# Tuning a minibinder against bacterial acylphosphatase

The target was a bacterial acylphosphatase, a small enzyme that hydrolyses acyl phosphates. The site in question spans a glycine-rich loop, the helix after it and a neighbouring loop.

Target sequence: MSNVCIIAWVYGRVQGVGFHYTTQHEAQRLGLTGYAKNMDDGSVEVVACGDAAQVEKLIKWLKEGGPRSARVDKILTEPHSPRETLTGFSIRY

Starting minibinder, 63 residues: SEERFNARDLYYTFEYLAERGTPEDRRDFREMARPAVARLARELPPGSPDAALAREVRRKYLQ

A model of the two together, with the target as the first chain:
């Protein structure tokens, strides 16, 4: 059991292109909890928690560009310790 | 609580689900999207690009 949490901030053309729903769909397929949230600066904040290998797959998918409609220019990641219980993968606005 | 989408998010999510989703994913998202499309039709300026995109979503995906 190698559960980890990571927070990522994804920069580029990542809002308004279906990014948070497609990230939610990929995260759910990988069995991860967390959320994707549009930030006021145009980035998307992604919190992902679960099996370390599956979290790594999600981050790799984001680094590779996410959905075809998006353009990912930069990702910043950190280890994360959520203050709340995360019971699914949600979209936050 | 209802998810709040803009018109571009709705359009590109439907495009993604057409390629990568299951029939259940498409059905579930369609039902969640109906009130969002209705809201956008009420709130967006007529003739704006986003209003046109919301109409295209309705036409193409919300039959």
């Amino acid at each position: 059991m190698s559960n980890v949490c990571i927070i990522a901030w994804v920069y580029g053309r990542v809002q308004g292109v279906g990014f948070h729903y497609t990230t939610q769909h990929e995260a759910q397929r990988l069995g991860l909890t967390g959320y994707a949230k549009n930030m006021d600066d145009g980035s998307v904040e992604v919190v992902a928690c679960g099996d370390a290998a599956q979290v790594e797959k999600l981050i790799k998918w984001l680094k590779e560009g996410g959905p075809r409609s998006a353009r990912v220019d930069k990702i910043l990641t950190e280890p994360h310790s959520p203050r709340e219980t995360l019971t699914g993968f949600s979209i936050r606005y | 609580s209802e998810e709040r989408f803009n018109a571009r998010d709705l359009y590109y999510t439907f495009e993604y689900l057409a390629e990568r989703g299951t029939p259940e994913d498409r059905r579930d998202f369609r039902e969640m999207a109906r009130p969002a499309v209705a809201r956008l039709a009420r709130e967006l300026p007529p003739g704006s690009p986003d209003a046109a995109l919301a109409r295209e979503v309705r036409r193409k995906y919300l039959q």

All structures and binding outcomes here were computed, not measured. Each round mutated the parent sequence, meaning the best design up to that point.

## Round 1: R8E

Arg8 sat in the binder's first helix, with no assignable contacts because the starting design could not be placed reliably on the target. With R8E, predicted affinity rose sharply, and this became the parent sequence.

Glu8 formed a salt bridge with target Arg13 and rested against target Ser69. Reversing the charge probably turned repulsion between arginines into attraction.

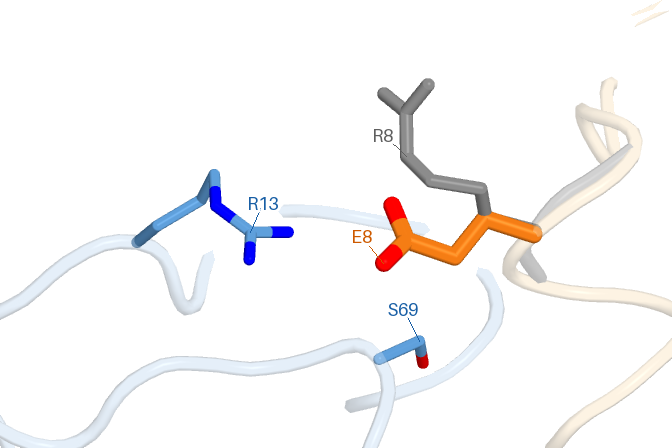
R8E near target Arg13 and Ser69, with the old side chain gray, the new one orange and target residues blue. The close-ups each come from a single predicted structure, whose polar contacts are dashed; the description keeps to bonds found in a majority of the models.

## Round 2: E3H, F5M and M32K

In the binder's opening loop, Glu3 grazed target Val17, and Phe5 lay against target Val17 and Tyr21. Met32, in its second helix, had no lasting contact. The variant showed much poorer predicted binding and was dropped.

His3 made a backbone hydrogen bond to target Tyr93 and Lys32 brushed target Tyr21, but Met5 had no stable partner. Lost aromatic packing may have contributed.

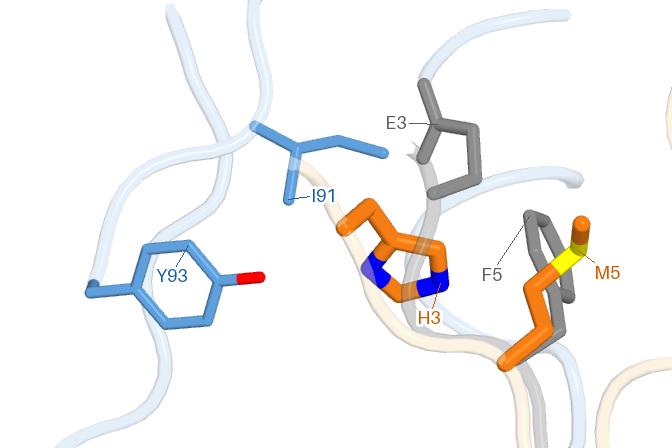
E3H and F5M with target Ile91 and Tyr93.

## Round 3: E3Q, E8G and E56Y

Three binder glutamates changed: Glu3 beside target Val17, Glu8 at target Arg13 and Ser69, and Glu56 in the third helix, which had no regular partner. The outcome was a large loss of predicted binding.

No dependable complex emerged. Removing the Glu8 salt bridge is a plausible cause, though this round could not separate the mutations.

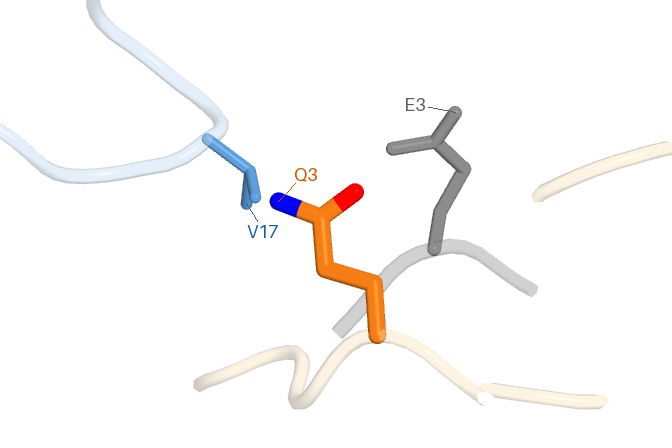
E3Q overlaid on the parent's pose near target Val17.

## Round 4: D9N, Y16W and F29V

In the binder's first helix, Asp9 touched target Gly18 and hydrogen-bonded to Ser69, while Tyr16 nestled among target Thr22, His25, Glu26 and Trp61, hydrogen-bonding to His25 and Glu26. Phe29, in the second helix, met target Tyr21. Assessed against the target, the variant suffered a large loss in computed affinity.

Its placement was uncertain. Lost charge, a bulkier ring without the hydroxyl, and reduced hydrophobic cover could each have mattered.

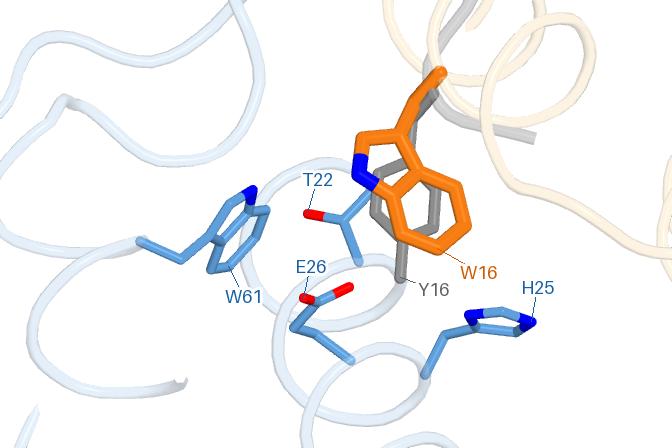
Y16W overlaid on the parent's pose among target Thr22, His25, Glu26 and Trp61.

## Round 5: E3H

This round changed only binder Glu3, which lightly touched target Val17. Under E3H, predicted binding was far worse.

His3 packed and hydrogen-bonded with target Tyr93, but binder Phe5 came away from target Val17 and Tyr21. The new contact seems to have cost more useful packing nearby.

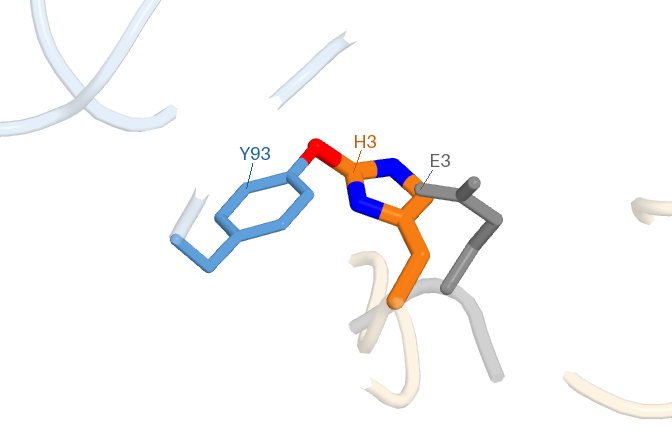
E3H beside target Tyr93.

## Round 6: F5M

Binder Phe5, whose ring lay against target Val17 and Tyr21, became methionine. With F5M alone on the binder, modelled affinity decreased steeply relative to the parent sequence.

Met5 still reached target Tyr21 but not Val17, and binder Glu8 and Asp9 both lost target Ser69. A flexible thioether probably supported this arrangement less well than a rigid ring.

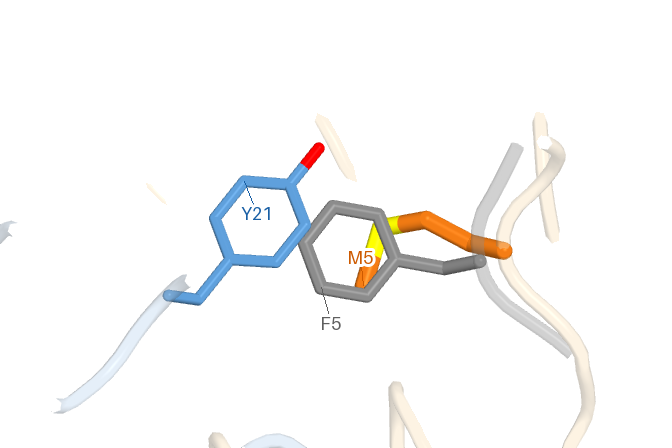
F5M beside target Tyr21.

## Round 7: F5M, E8G and L10A

Binder Phe5 contacted target Val17 and Tyr21, binder Glu8 paired with target Arg13, and Leu10 in the first helix made no consistent contact. With all three mutated, predicted affinity fell a long way.

The binder shifted. Met5 touched target Tyr21, Gly8 only skimmed target Gly16 to Gly18, and Ala10 stayed uninvolved. Both the Glu8 salt bridge and that between binder Glu15 and target Arg68 disappeared, suggesting an electrostatic cost.

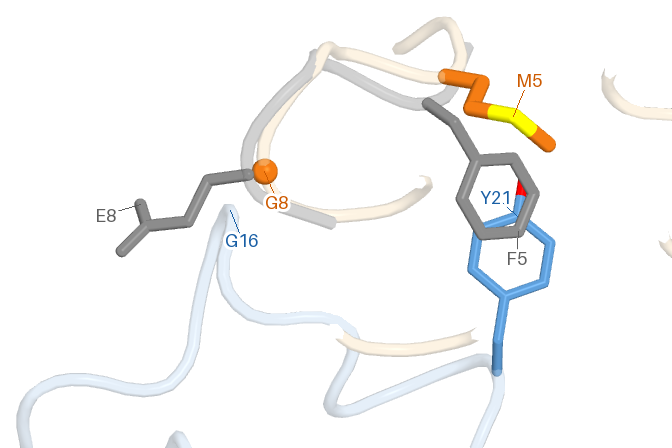
F5M and E8G with target Gly16 and Tyr21.

## Round 8: R4L, F5M and Y12W

On the binder, loop residue Arg4 grazed target Val17, Phe5 covered target Val17 and Tyr21, and first-helix Tyr12 leaned on target Arg68 and Ser69. The triple variant showed much poorer computed binding.

Neither Leu4 nor Met5 held on to the target, and Trp12 met target Val17 and Ser69, leaving Arg68. The larger ring apparently did not make up for the disengaged loop.

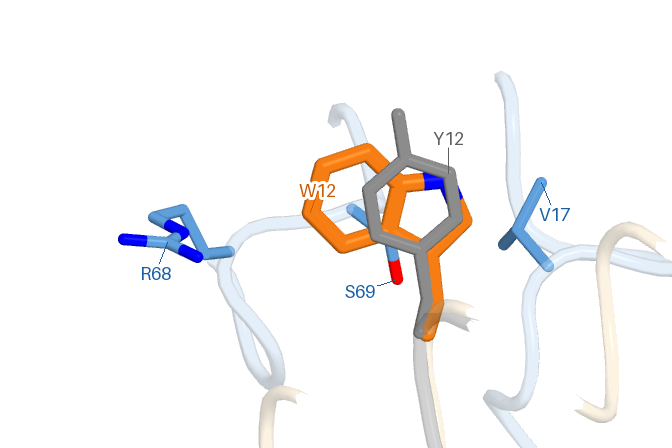
Y12W with target Val17, Arg68 and Ser69.

## Round 9: R4G

Binder Arg4, with its glancing contact to target Val17, became glycine. The outcome was a large predicted loss of binding.

The variant had no reliable docked position. So slight a contact does not explain that, although glycine may have made the loop too flexible.

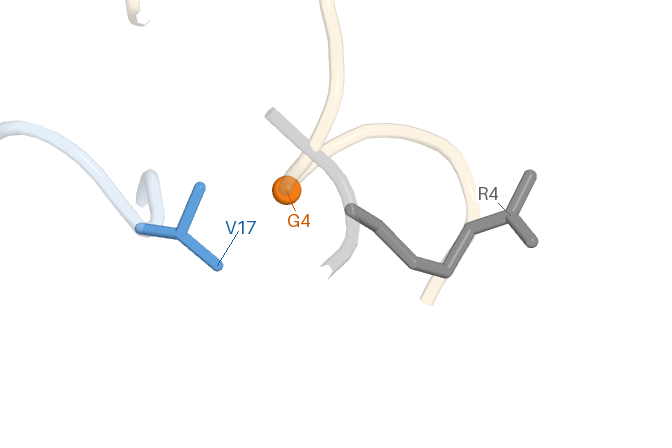
R4G overlaid on the parent's pose near target Val17.

## Round 10: F5R, E8I and E15Q

Binder Phe5 packed against target Val17 and Tyr21, while first-helix Glu8 and Glu15 paired with target Arg13 and Arg68, respectively. Evaluated against the target, this variant lost a great deal of predicted affinity.

It could not be placed with confidence. Removing two acids and adding an arginine probably suited the arginine-flanked site badly, though no single mutation can be blamed.

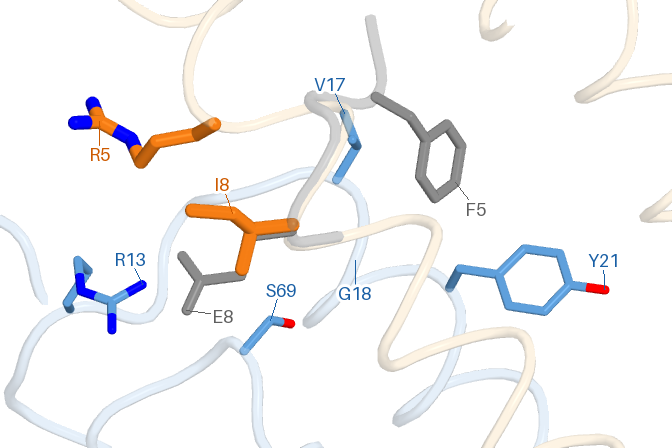
F5R and E8I overlaid on the parent's pose with target Arg13, Val17, Gly18, Tyr21 and Ser69.

## Round 11: Y12W, E15W and L17M

Along the binder's first helix, Tyr12 touched target Arg68 and Ser69, Glu15 bridged to target Arg68, and Leu17 lay against target Tyr21 and His25. Under these mutations, modelled binding was far worse.

No trustworthy pose remained. Tryptophans a helical turn apart may have crowded target Arg68 just as it lost its charge partner.

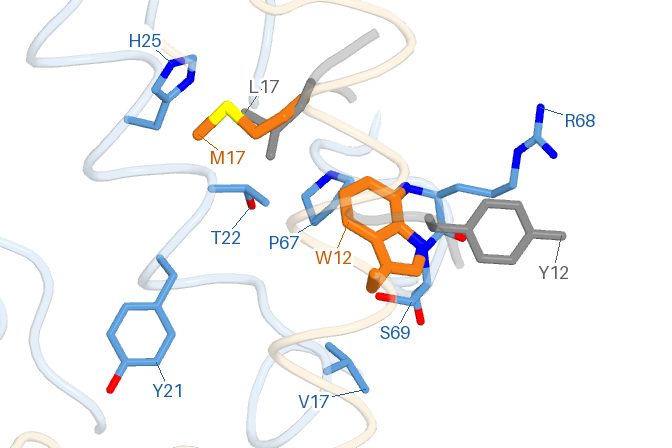
Y12W and L17M with target residues including Tyr21, His25, Arg68 and Ser69.

## Round 12: E8G

Here the only change removed the side chain of binder Glu8, the partner of target Arg13 and Ser69. With E8G on the binder, predicted affinity decreased greatly relative to the parent sequence, still the R8E design.

Gly8 merely brushed target Gly16 to Gly18, the binder moved, and its Phe5 lost target Val17 and Tyr21. The salt bridge likely helped set the binder's position, and glycine may also have weakened the helix.

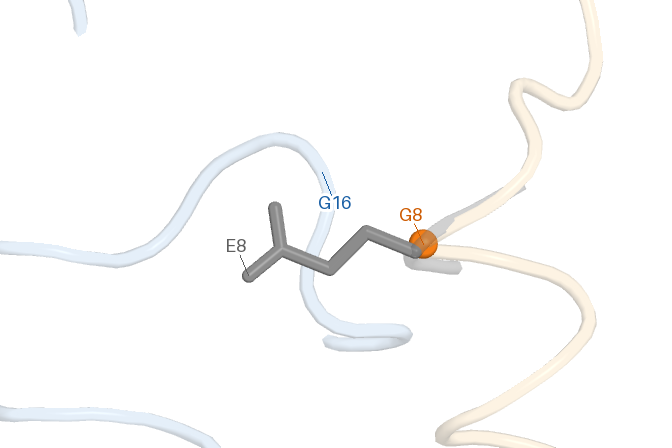
E8G near target Gly16.

## Round 13: F5M, N6T and D25Y

In the binder's loop, Phe5 rested on target Val17 and Tyr21, and Asn6 had no persistent contact. Asp25, in its second helix, hydrogen-bonded to target His25. With these mutations, predicted affinity rose, and all three joined R8E in the new parent sequence.

The pose shifted, with Met5 against target Tyr21 and Thr6 hydrogen-bonded to the backbone of target Gly16. Tyr25 lay along target Gln24, His25 and Gln28, hydrogen-bonding to Gln24 and the Tyr21 backbone. Binder Asp9 traded target Ser69 for the backbone of Val17 and Gly18. Since F5M alone had hurt, the gain probably came from N6T, D25Y or the combination.

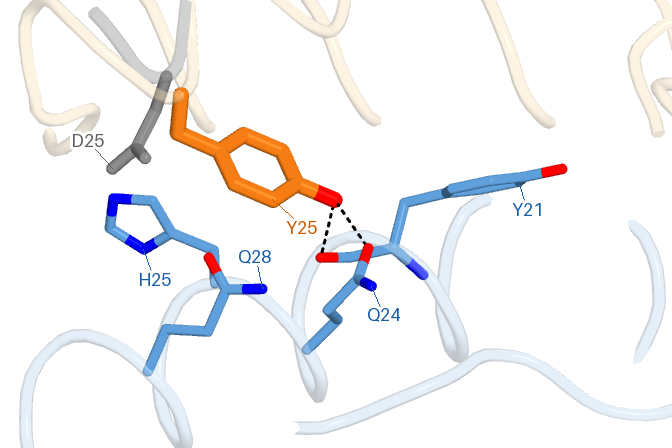
D25Y with target Tyr21, Gln24, His25 and Gln28.

## Round 14: R4W, E8Y and Y25A

In the new parent sequence, Arg4 rested on target Tyr93, Glu8 still paired with target Arg13, and Tyr25 lay along the target helix. The variant showed much poorer predicted binding and was discarded.

No convincing complex formed. Tyrosine lacks glutamate's charge and alanine lacks tyrosine's reach, so separate parts of the interface probably weakened together.

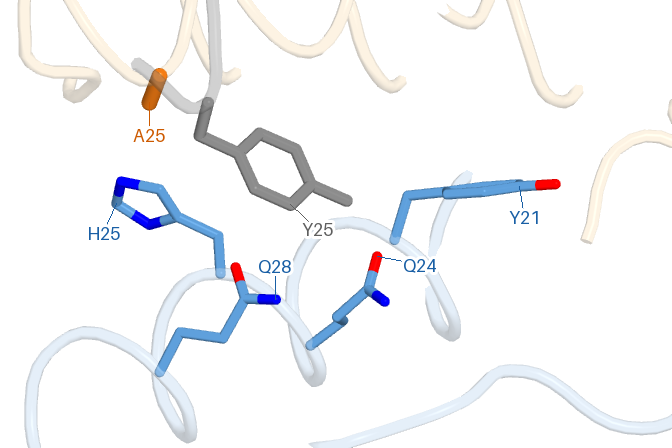
Y25A with target Tyr21, Gln24, His25 and Gln28.

## Round 15: M5I, D9E and T13D

Binder Met5, Asp9 and first-helix Thr13 all touched target Tyr21, and Asp9 also hydrogen-bonded to the target backbone from Gly16 to Gly18. The outcome was a large loss of computed binding.

The pose was too uncertain to interpret. Glutamate may have been too long for the loop, Asp13 may have put charge against an aromatic ring, and branched Ile5 may have fitted poorly.

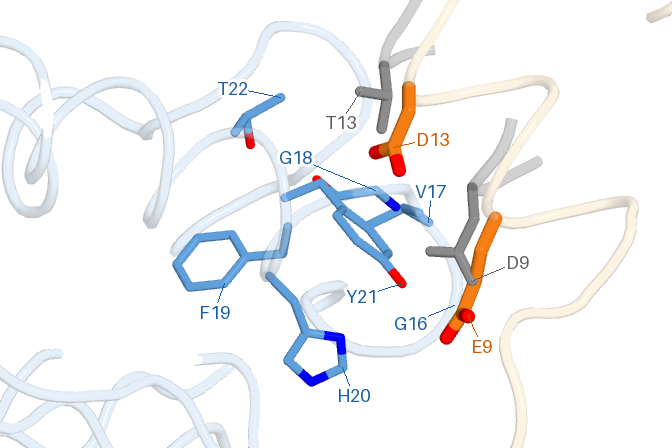
D9E and T13D with target Gly16 through Thr22.

## Round 16: R4G, E8G and Y25D

Binder Arg4 and Glu8, partners of target Tyr93 and Arg13, became glycines, and Tyr25, against the target helix, reverted to aspartate. Judged against the target, the variant had a large loss in predicted affinity.

The glycines made only faint contacts, and Asp25 regained its hydrogen bond to target His25 without the ring's packing. Binder Tyr16 lost target Trp61. A new salt bridge from binder Arg20 to target Glu26 apparently could not compensate.

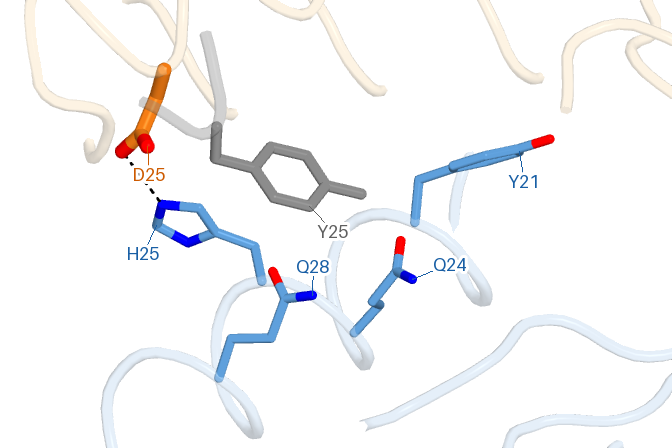
Y25D with target Tyr21, Gln24, His25 and Gln28.

## Round 17: E8I

Binder Glu8, salt-bridged to target Arg13, became isoleucine. Under E8I, predicted binding was worse, and the parent sequence stayed.

Ile8 scarcely reached target Gly16, binder Thr6 lost its hydrogen bond there, and binder Met32 left target Tyr21. Together with the arginine and glycine results, this suggests that position 8 needed negative charge more than bulk.

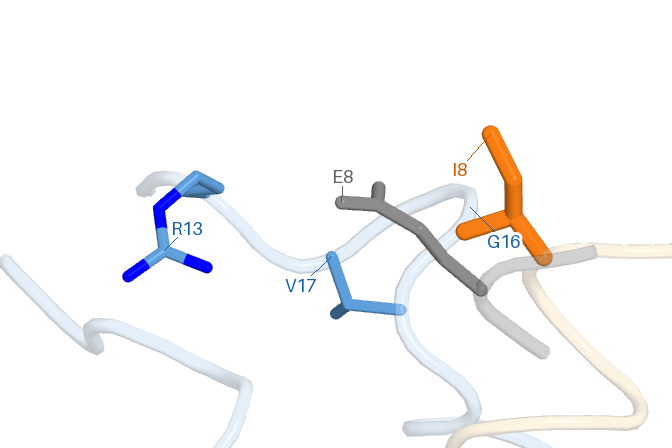
E8I with target Arg13, Gly16 and Val17.

## The final design and what this target wants

The best design came from round 13 and carried F5M, N6T, R8E and D25Y. Its predicted binding was far better than the start's, with a confidently modelled interface.

Final sequence: SEERMTAEDLYYTFEYLAERGTPEYRRDFREMARPAVARLARELPPGSPDAALAREVRRKYLQ

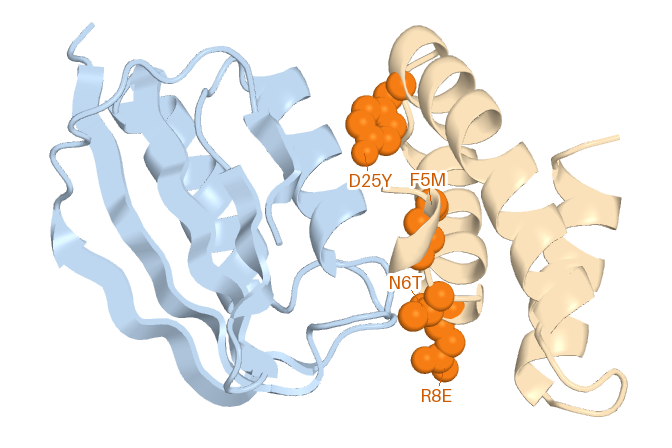
The final complex, with the target pale blue, the binder pale orange and side chains that differ from the start as orange spheres.

The predictions most clearly favor an acid at binder position 8, facing target Arg13, where glutamate beat arginine, glycine and isoleucine. Binder Glu15 paired similarly with target Arg68, and the short Asp9 fitted the backbone of target Gly16 to Gly18, with binder Thr6 alongside. None of those three was tested alone, and Asp9's backbone bonds also appeared in losing variants.

Along the target helix, the favored design used tyrosines at binder positions 16 and 25, which can both pack and hydrogen-bond. Binder Met5, Thr13, Phe29 and Met32 gave target Tyr21 an uncharged, largely hydrophobic surround, while binder Tyr12 and Leu17 covered target Ser69 and His25. Most of these preferences rest on contacts and grouped mutations.

The predictions argue against glycine at binder position 4 or 8, histidine at 3, and F5M on its own. More tentatively, they disfavor tryptophan at 4, 12, 15 or 16, and removing the acids that face this site's arginines and glycine-rich loop.